The starting design is an antibody Fv directed at a peptidoglycan-binding protein from Gammaproteobacteria, possibly a single domain of it. Every structure and change in binding described here is a computer prediction, not an experimental observation.

Target: MVGRKTREALAQAKQAPLVSEATHADNAFFTDLRGRMPGATDAQVAHTLLAAKAEGINGPQQIQAVTVQDGVAFVAGTTPGFRARVDLEQAPTLQESTRQVDQHNQQREQGLQQQNLQQDPAQGRGGMAP

Starting design: VH: EVQLVESGGGLVQPGGSLRLSCAASGFTFSFYIIHWVRQAPGQGLEWVAYIWPVFDDTSYADSVKGRFTISADTSKNTAYLQMNSLRAEDTAVYYCAREPFGSGDYKDPGYLDYWGQGTLVTVSS VL: DIQMTQSPSSLSASVGDRVTITCRASQSIGDGLAWYQQKPGKAPKLLIYSASTLQSGVPSRFSGSRSGTDFTLTISSLQPEDFATYYCQQFNPPTDVMTFGQGTKVEIK

Predicted starting complex, target first:
């Protein structure tokens, strides 16, 4: 049985902006990636944005290069070892990628607060982001 | 069928140079990271370098920085390891190996799924 | 750099034995560890990636697990073809350096 507070949280999630919308915190990043990926759908760009953030590339200033070849997006970060490779054919919907970006951002913010209180090492290159 | 075939190994004097090749087939070469891993006689595996050909993005082990250069020619589906200022401790079998890209998610898996047969480099005075 | 300490360096075992090999990372690497098998004169072969995921075509007697920075490769019932040297390996951001454990030689008793 879903309580009132749970229903309010679900309604707020439905109203949350997409990464393609100007009110989203990552819209500048989305817009920059979209400009680097001509011919990609918004769903594919959002999926690439999520993959880049999962690899530690959190904004346009941290991108060294982006290219799309044969349905695969490649993002190289300015920090050595920060890279994303994304099969665009496997892109989920724009709504689902946005949900995962928001979840990633929340987890990253919580992890940064824990790192400030306790200096834990970052996960190594090529590993799964926590 | 994924294949990686190393060539160019041989005997060389200290201070000399040698160029290894890694000919790839059966996959889209530029999408994958190609690694060199070496194994000295009776010893374990030591990572040497990688290249991500689509960006010409490279990294080197400290033991070879400034002496070895990894490169790729995507028109030939071939990676190269140029080895200069060779030392006795560079004596090893050199393998090339492929790091796969993700299976449709954004993760970078960080492991080597296909390896070549290796080519022997002997540095002897 | 992330150090990978593998133990034991060698072991003797009989066909049918349960064999356990451990690898310890000098710092947290999450699940970012792979295991390889190498037979004399041959290239290494991938067994396990992401700590516990079995590579396609690898027999189910091989398994991997993690507890913190300690990783374990287990062979539940050793077969004659399993006498080989085993290596762990990590490659995890933010470093762009891959490192291997020093290896564990599994010999027939």
């Amino acid at each position: 049985m879903v309580g009132r507070k749970t229903r309010e949280a679900l309604a707020q999630a439905k109203q949350a902006p997409l990464v393609s919308e100007a009110t989203h915190a990552d819209n500048a990043f989305f817009t920059d990636l979209r400009g680097r990926m001509p011919g990609a759908t918004d769903a594919q760009v959002a999926h690439t944005l999520l993959a880049a953030k999962a690899e530690g590339i959190n904004g346009p200033q941290q991108i060294q290069a982006v290219t799309v070849q044969d349905g695969v997006a490649f993002v190289a970060g300015t920090t050595p070892g920060f890279r994303a490779r994304v099969d665009l054919e496997q892109a989920p919907t724009l709504q689902e990628s946005t949900r995962q970006v928001d979840q990633h951002n929340q987890q990253r913010e919580q992890g940064l607060q824990q790192q400030n209180l306790q200096q834990d090492p970052a996960q190594g290159r090529g590993g799964m982001a926590p | 069928e994924v294949q990686l075939v190393e060539s160019g190994g041989g005997l060389v004097q200290p201070g000399g140079s040698l160029r290894l090749s890694c000919a790839a087939s059966g996959f889209t070469f530029s999408f994958y990271i190609i690694h060199w891993v070496r194994q000295a006689p009776g010893q374990g595996l030591e990572w040497v370098a990688y290249i991500w050909p689509v960006f010409d993005d490279t990294s080197y082990a400290d033991s070879v920085k400034g002496r070895f250069t990894i490169s790729a020619d995507t028109s030939k589906n071939t990676a190269y390891l140029q080895m200069n200022s060779l030392r006795a401790e560079d004596t090893a079998v050199y393998y090339c190996a492929r790091e796969p890209f993700g299976s449709g998610d954004y993760k970078d898996p960080g492991y080597l799924d296909y390896w070549g047969q290796g080519t022997l480099v002997t540095v002897s005075s | 750099d992330i150090q990978m300490t593998q133990s034991p360096s060698s072991l003797s075992a009989s066909v049918g034995d349960r064999v356990t090999i451990t690898c310890r990372a000098s710092q947290s690497i999450g699940d970012g560890l792979a295991w390889y098998q190498q037979k004399p004169g041959k290239a290494p072969k991938l067994l396990i990636y992401s700590a516990s995921t079995l590579q396609s075509g690898v027999p189910s007697r091989f398994s991997g697990s993690r507890s913190g920075t300690d990783f374990t490769l287990t062979i539940s019932s050793l077969q004659p073809e399993d006498f080989a040297t085993y290596y762990c390996q990590q490659f995890n951001p933010p470093t762009d350096v891959m490192t291997f454990g020093q290896g564990t030689k599994v010999e027939i008793k």

H: and L: mark the antibody's heavy and light chains, each numbered sequentially. H:Phe31, H:Trp52, H:Val54 and H:Phe55 gather around Phe74 on the target's strands, and H:Tyr50 hydrogen-bonds to target Arg83. CDR-H3 reaches target Arg85 and a helix, where H:Asp108 lies near the like-charged target Glu55. CDR-L3 rests against target Pro80, Phe82 and Arg125. Each design is compared with the parent sequence, the best so far.

## Design 1

Q: What does H:Y32W + L:P93S do?

A: It is predicted to impair binding. H:Tyr32 has no steady contact, whereas L:Pro93 lies against target Phe82, Gly124 and Arg125. Serine may loosen that loop, but the variant has no reliable pose to check. The parent sequence stays.

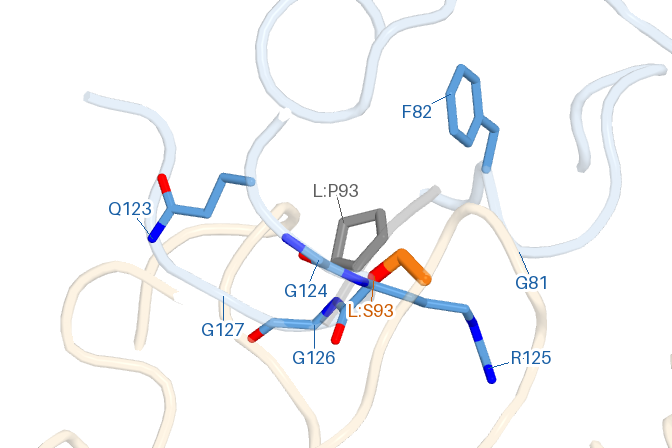
L:P93S on the parent's pose near target Phe82 and Arg125, with the old side chain gray, the new one orange and target residues blue. Only one of the repeated predictions is pictured each time, with dashes for its possible hydrogen bonds; the text follows the consensus of the predictions, so the two can differ.

## Design 2

Q: How does H:Y50I + H:F55Q + H:F101H fare?

A: The predicted effect is negative, and the binding geometry is uncertain. Isoleucine cannot make H:Tyr50's side-chain hydrogen bond to target Arg83. More polar residues replace H:Phe55 on the largely nonpolar strand surface and H:Phe101 against target Arg85. Any of these could contribute.

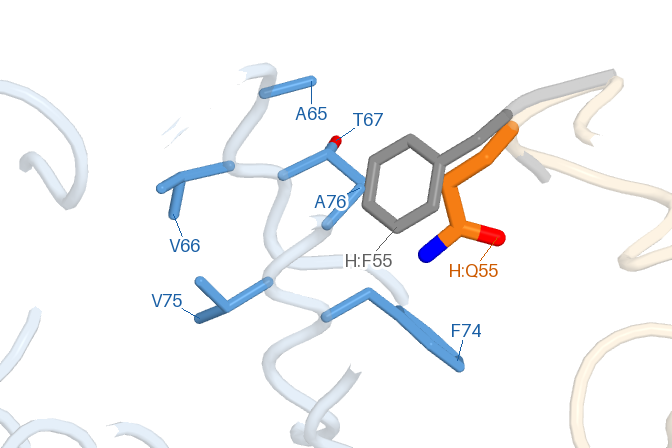
H:F55Q on the parent's pose, with target Ala65 to Thr67 and Phe74 to Ala76.

## Design 3

Q: What follows from H:G104A + H:Y106W + L:G32R?

A: The modelled interface deteriorates. Neither glycine has a steady contact, while H:Tyr106 leans on target Ala54. All the replacements add bulk, so crowding is conceivable, though no dependable structure shows it.

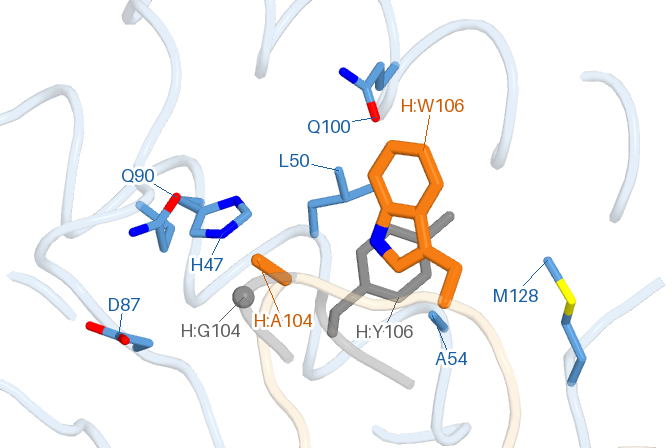
H:Y106W + H:G104A on the parent's pose, near target His47, Ala54 and Asp87.

## Design 4

Q: And H:Y106N + L:P94S?

A: This pair is predicted to diminish binding, and the model cannot place it with confidence. Asparagine offers less surface than tyrosine to target Ala54. L:Pro94 only grazes target Pro80 and Phe82, but its ring may help shape CDR-L3.

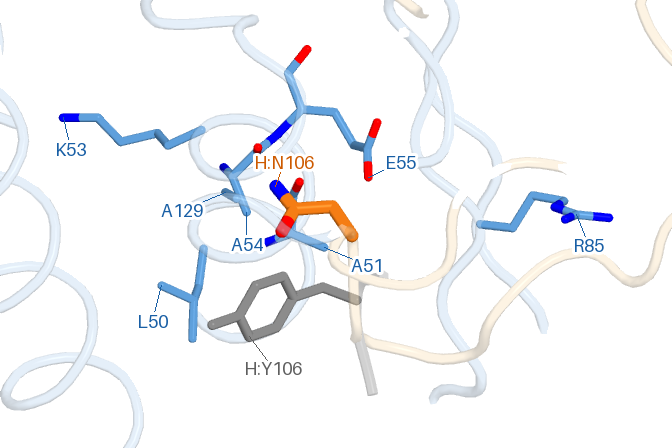
H:Y106N on the parent's pose, beside target Ala54 and Glu55.

## Design 5

Q: What comes of H:V54R + L:G30N?

A: The effect on predicted binding is negative, with no trustworthy pose. H:Val54 sits against target Phe74, where a long, charged arginine may fit poorly. L:Gly30 has no steady contact, but its replacement could matter too.

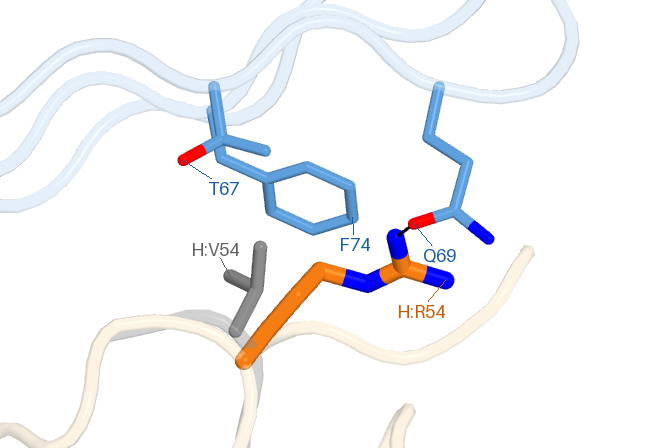
H:V54R with target Thr67, Gln69 and Phe74.

## Design 6

Q: What happens with H:F31L + H:Y50G?

A: These mutations are predicted to impair binding. Leucine gives up the ring that meets target Val72 and Phe74, and glycine removes the side chain that bonds to target Arg83. The new arrangement is unresolved, so neither loss can be singled out.

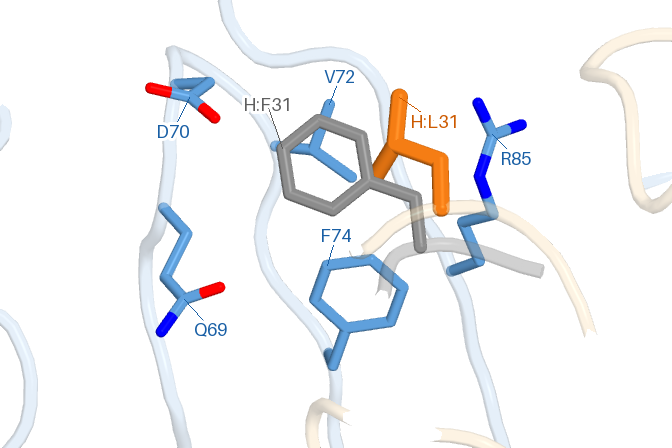
H:F31L near target Val72 and Phe74.

## Design 7

Q: Where does H:E99T + H:G110Q + L:I29V lead?

A: The modelled interface deteriorates, and no convincing pose emerges. None of the original residues touches the target steadily, so contacts do not explain the result. An effect on loop shape is possible.

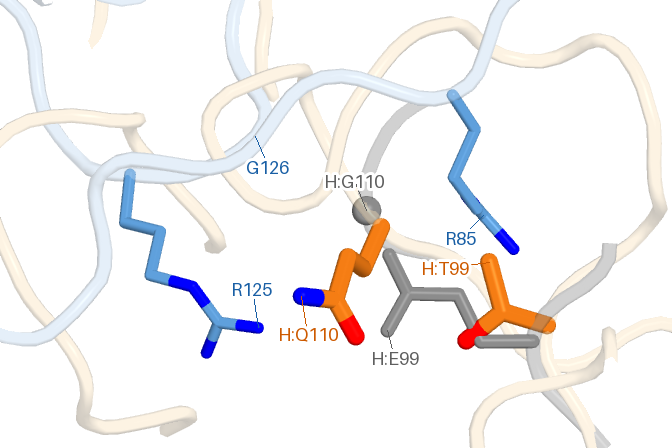
H:E99T + H:G110Q on the parent's pose, with target Arg85 and Arg125.

## Design 8

Q: How about H:F31M + H:E99Y?

A: The predicted effect is negative, and the placement is doubtful. Flexible methionine replaces the ring against target Val72 and Phe74, while tyrosine removes a charge at the base of CDR-H3. Either might be responsible. The starting design remains the parent sequence.

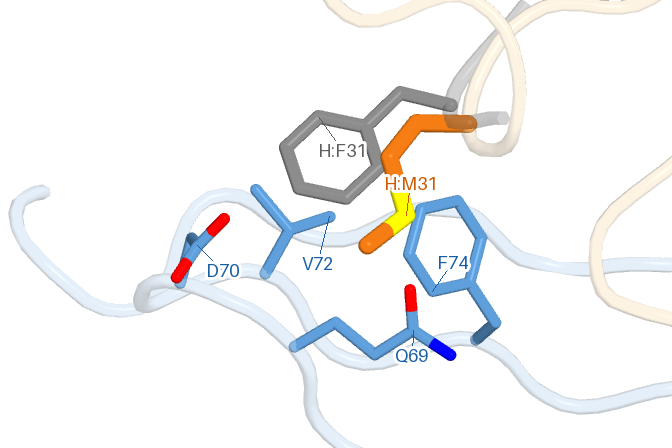
H:F31M on the parent's pose, near target Val72 and Phe74.

## Design 9

Q: What does H:F55L + H:D105Y do?

A: It is predicted to boost binding. H:Leu55 covers the same target residues as phenylalanine, Ala65 to Thr67 and Phe74 to Ala76. H:Asp105 has no steady partner, whereas H:Tyr105 meets target His47, Leu50, Ala51 and Ala54 along the helix. The pose shifts, and H:Val54 gains target Gln69. Added nonpolar contact may help, though neither mutation is isolated. This becomes the parent sequence.

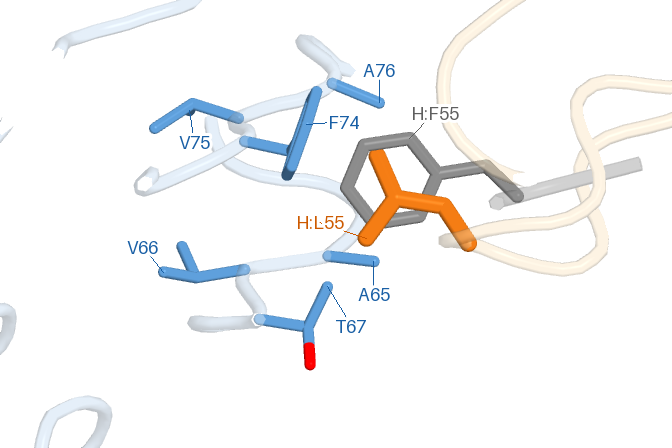
H:F55L with target Ala65 to Thr67 and Phe74 to Ala76.

## Design 10

Q: What follows from H:Y105M + H:K107R + H:D108S?

A: The modelled interface improves, and this design becomes the parent sequence. H:Met105 gives up the helix contacts and only brushes target Arg85. H:Lys107 makes backbone hydrogen bonds to target Glu55, Arg125 and Gly126; H:Arg107 instead forms a salt bridge with Glu55. Where H:Asp108 merely skims target Arg125, H:Ser108 hydrogen-bonds to target Arg83.

The pose shifts again: H:Tyr50 settles against target Arg83, and H:Tyr106 pairs backbone to backbone with target Arg85. Engaging this strand plausibly outweighs the lost contacts.

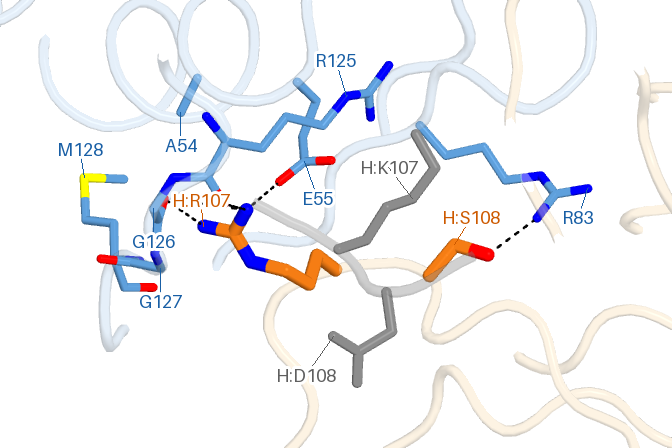
H:K107R + H:D108S with target Glu55, Arg83 and Arg125.

## Design 11

Q: How does H:V54Q + H:R107H fare?

A: It is predicted to diminish binding sharply, and no reliable pose is found. Glutamine brings a polar group to the position beside target Phe74, and histidine, mostly uncharged, is unlikely to keep the salt bridge to target Glu55. Their effects cannot be separated.

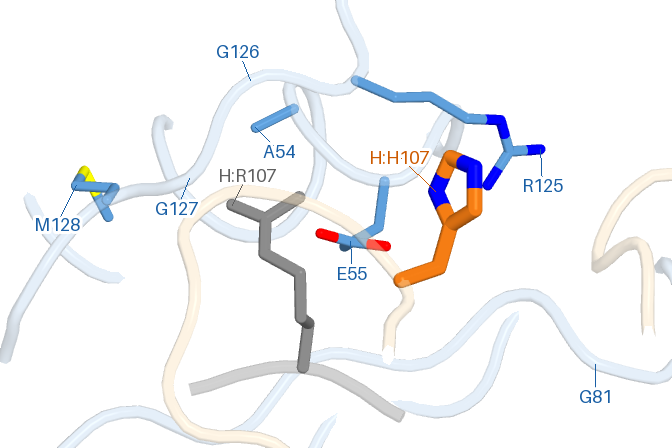
H:R107H on the parent's pose, near target Ala54 and Glu55.

## Design 12

Q: And H:F101L + H:M105Y?

A: The predicted effect is strongly negative. H:Phe101 spans target Arg83, Ala84 and Arg85, but leucine keeps only Arg85. H:Tyr105 trades methionine's light touch on Arg85 for target His47 and Ala51. H:Gly102 loses its backbone hydrogen bond to Arg85, and L:Pro94 leaves target Phe82. Regaining the helix apparently cannot make up for these losses.

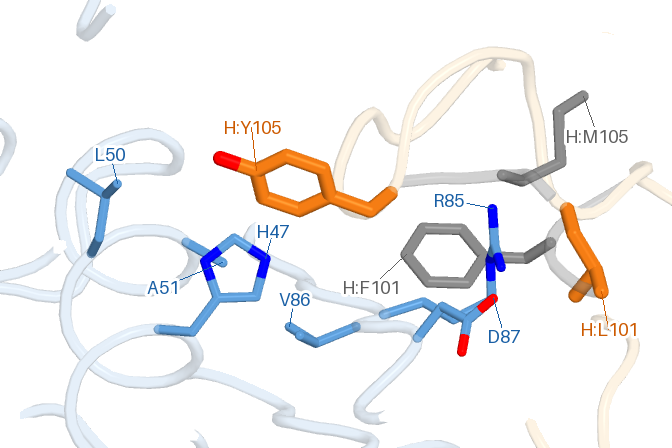
H:M105Y + H:F101L with target His47, Ala51 and Arg85, the old binder laid onto the new pose.

## Design 13

Q: What comes of H:L55F + H:M105Y + H:Y106G?

A: The modelled interface deteriorates greatly. H:Phe55 keeps leucine's partners, and H:Tyr105 hydrogen-bonds to target His47 and touches Ala51 and Val86. H:Gly106, however, lacks the backbone pairing with target Arg85, perhaps because glycine makes the loop more flexible. H:Tyr50 switches its hydrogen bond from target Gly81 to Arg83, while H:Trp52 loses target Val75 and H:Asp57 loses target Ala76. Gains at target Val72 and Pro80 seem not to compensate.

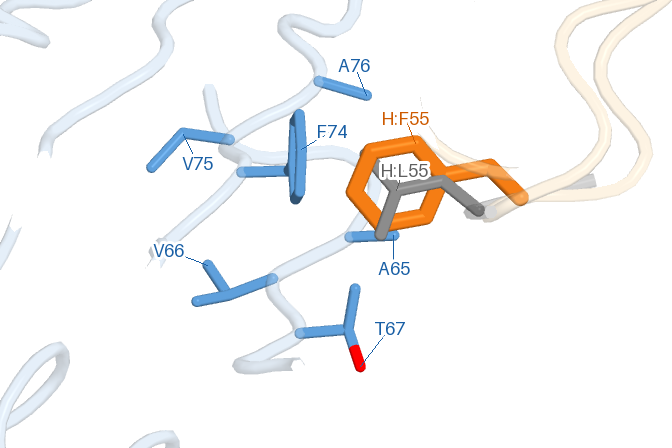
H:L55F with target Ala65 to Thr67 and Phe74 to Ala76.

## Design 14

Q: What happens with H:I33W + H:L55V?

A: The pair is predicted to impair binding severely. Tryptophan may crowd target Arg83, which H:Ile33 touches, and valine may be too short for the strand surface under H:Leu55. Without a credible pose, both remain conjectures.

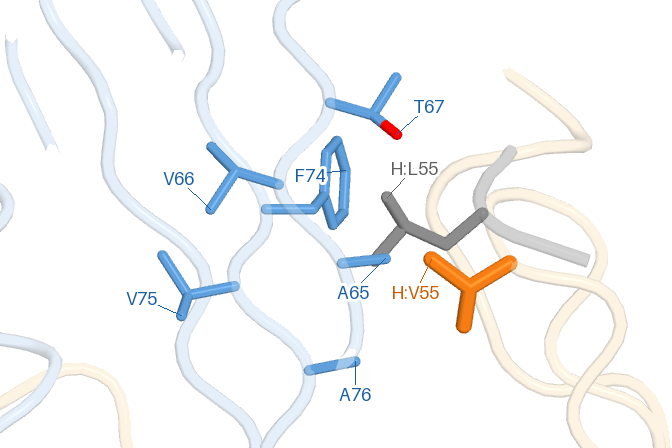
H:L55V with target Ala65 to Thr67 and Phe74 to Ala76.

## Design 15

Q: Where does H:D57E + H:G104T + L:P94Y lead?

A: It is predicted to diminish binding. H:Glu57 exchanges aspartate's contact with target Ala76 for a salt bridge to target Arg83. H:Thr104 grazes target Arg85 and Val86, and L:Tyr94 adds target Thr79 while keeping Phe82. Other contacts change much as in design 13: H:Tyr50 bonds to Arg83 but loses its packing there and its bond to target Gly81, and H:Trp52 loses target Val75. That rearrangement may cost more than the new contacts return. Design 10 remains the parent sequence.

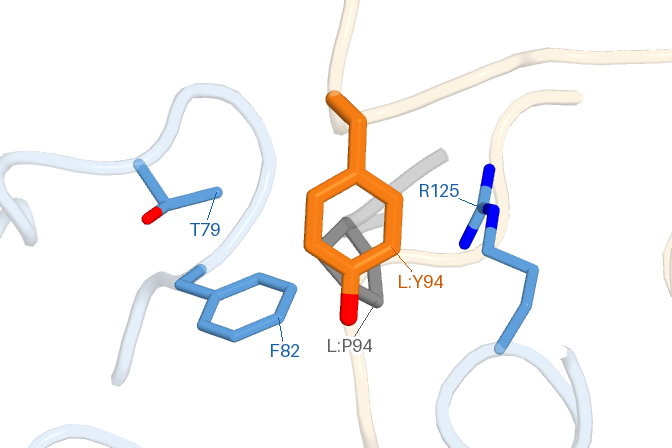
L:P94Y with target Thr79, Phe82 and Arg125.

## Design 16

Q: How about H:S30P + H:Y106I + L:P94A?

A: The predicted effect is heavily negative, and the pose is uncertain. H:Ser30 only brushes target Gln69, but proline could distort CDR-H1. Branched isoleucine may disturb H:Tyr106's backbone pairing with target Arg85, and alanine offers less than proline to target Phe82.

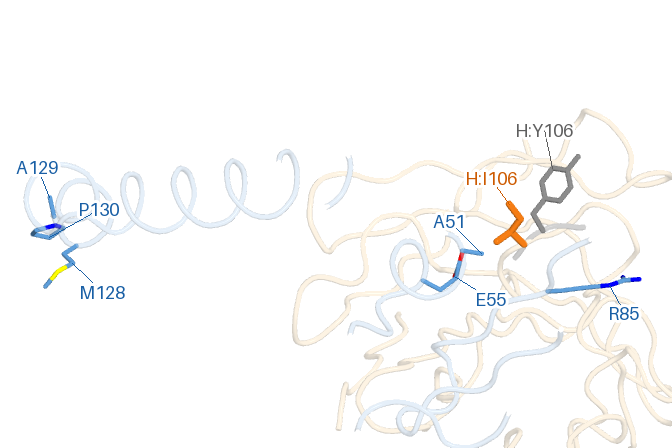
H:Y106I near target Glu55 and Arg85.

## Design 17

Q: What does H:S103P + H:R107F do?

A: It is predicted to boost binding greatly. H:Phe107 still lies against target Glu55, without arginine's salt bridge. H:Pro103 lightly touches target Arg85, as serine does, and also Asp87, while H:Gly104 gains a backbone hydrogen bond to Asp87. Proline may hold the loop in a suitable shape, but the credit belongs to the pair. This design is carried forward.

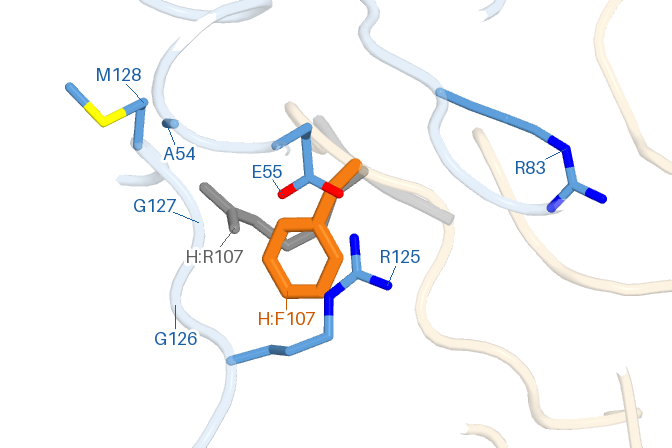
H:R107F with target Ala54, Glu55 and Arg125.

## What the target wants

Design 17 is the best overall, with a confidently modelled interface and predicted binding far better than at the start. Its net mutations are H:F55L + H:S103P + H:D105M + H:K107F + H:D108S.

Final design: VH: EVQLVESGGGLVQPGGSLRLSCAASGFTFSFYIIHWVRQAPGQGLEWVAYIWPVLDDTSYADSVKGRFTISADTSKNTAYLQMNSLRAEDTAVYYCAREPFGPGMYFSPGYLDYWGQGTLVTVSS VL: DIQMTQSPSSLSASVGDRVTITCRASQSIGDGLAWYQQKPGKAPKLLIYSASTLQSGVPSRFSGSRSGTDFTLTISSLQPEDFATYYCQQFNPPTDVMTFGQGTKVEIK

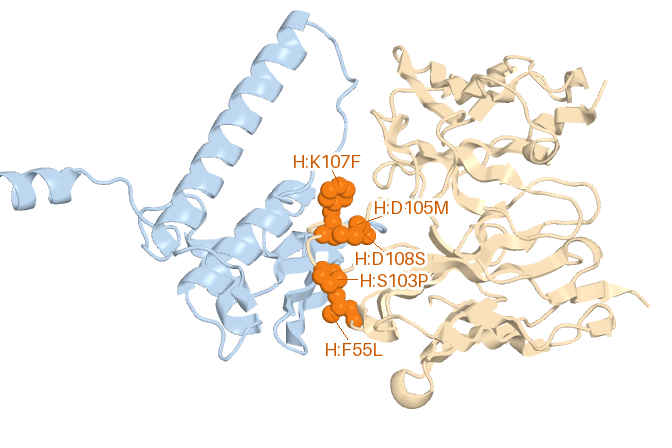
The whole final complex, with the target pale blue, the binder pale orange and side chains that differ from the start as orange spheres.

The predictions favor nonpolar cover around target Phe74: aromatic rings at H:31 and H:52, valine at H:54 and leucine at H:55. They also favor enclosing target Arg83 with H:Ile33, H:Tyr50, H:Trp52 and H:Phe101, alongside a salt bridge from H:Glu99 and a hydrogen bond from H:Ser108. L:Pro93 and L:Pro94 rest against target Phe82.

In CDR-H3, the favored shape offers backbone hydrogen bonds to target Arg85 and Asp87, through H:Phe101, H:Gly102, H:Gly104 and H:Tyr106. The best design pairs proline at H:103 with phenylalanine at H:107, so a salt bridge to target Glu55 appears dispensable.

The predictions discourage polar residues at H:54 and H:55, replacing H:Phe31, H:Tyr50, H:Phe101 or H:Tyr106, and reaching for the helix at the expense of the Arg85 strand. Because every mutation is tested in combination, these preferences are inferences rather than isolated effects.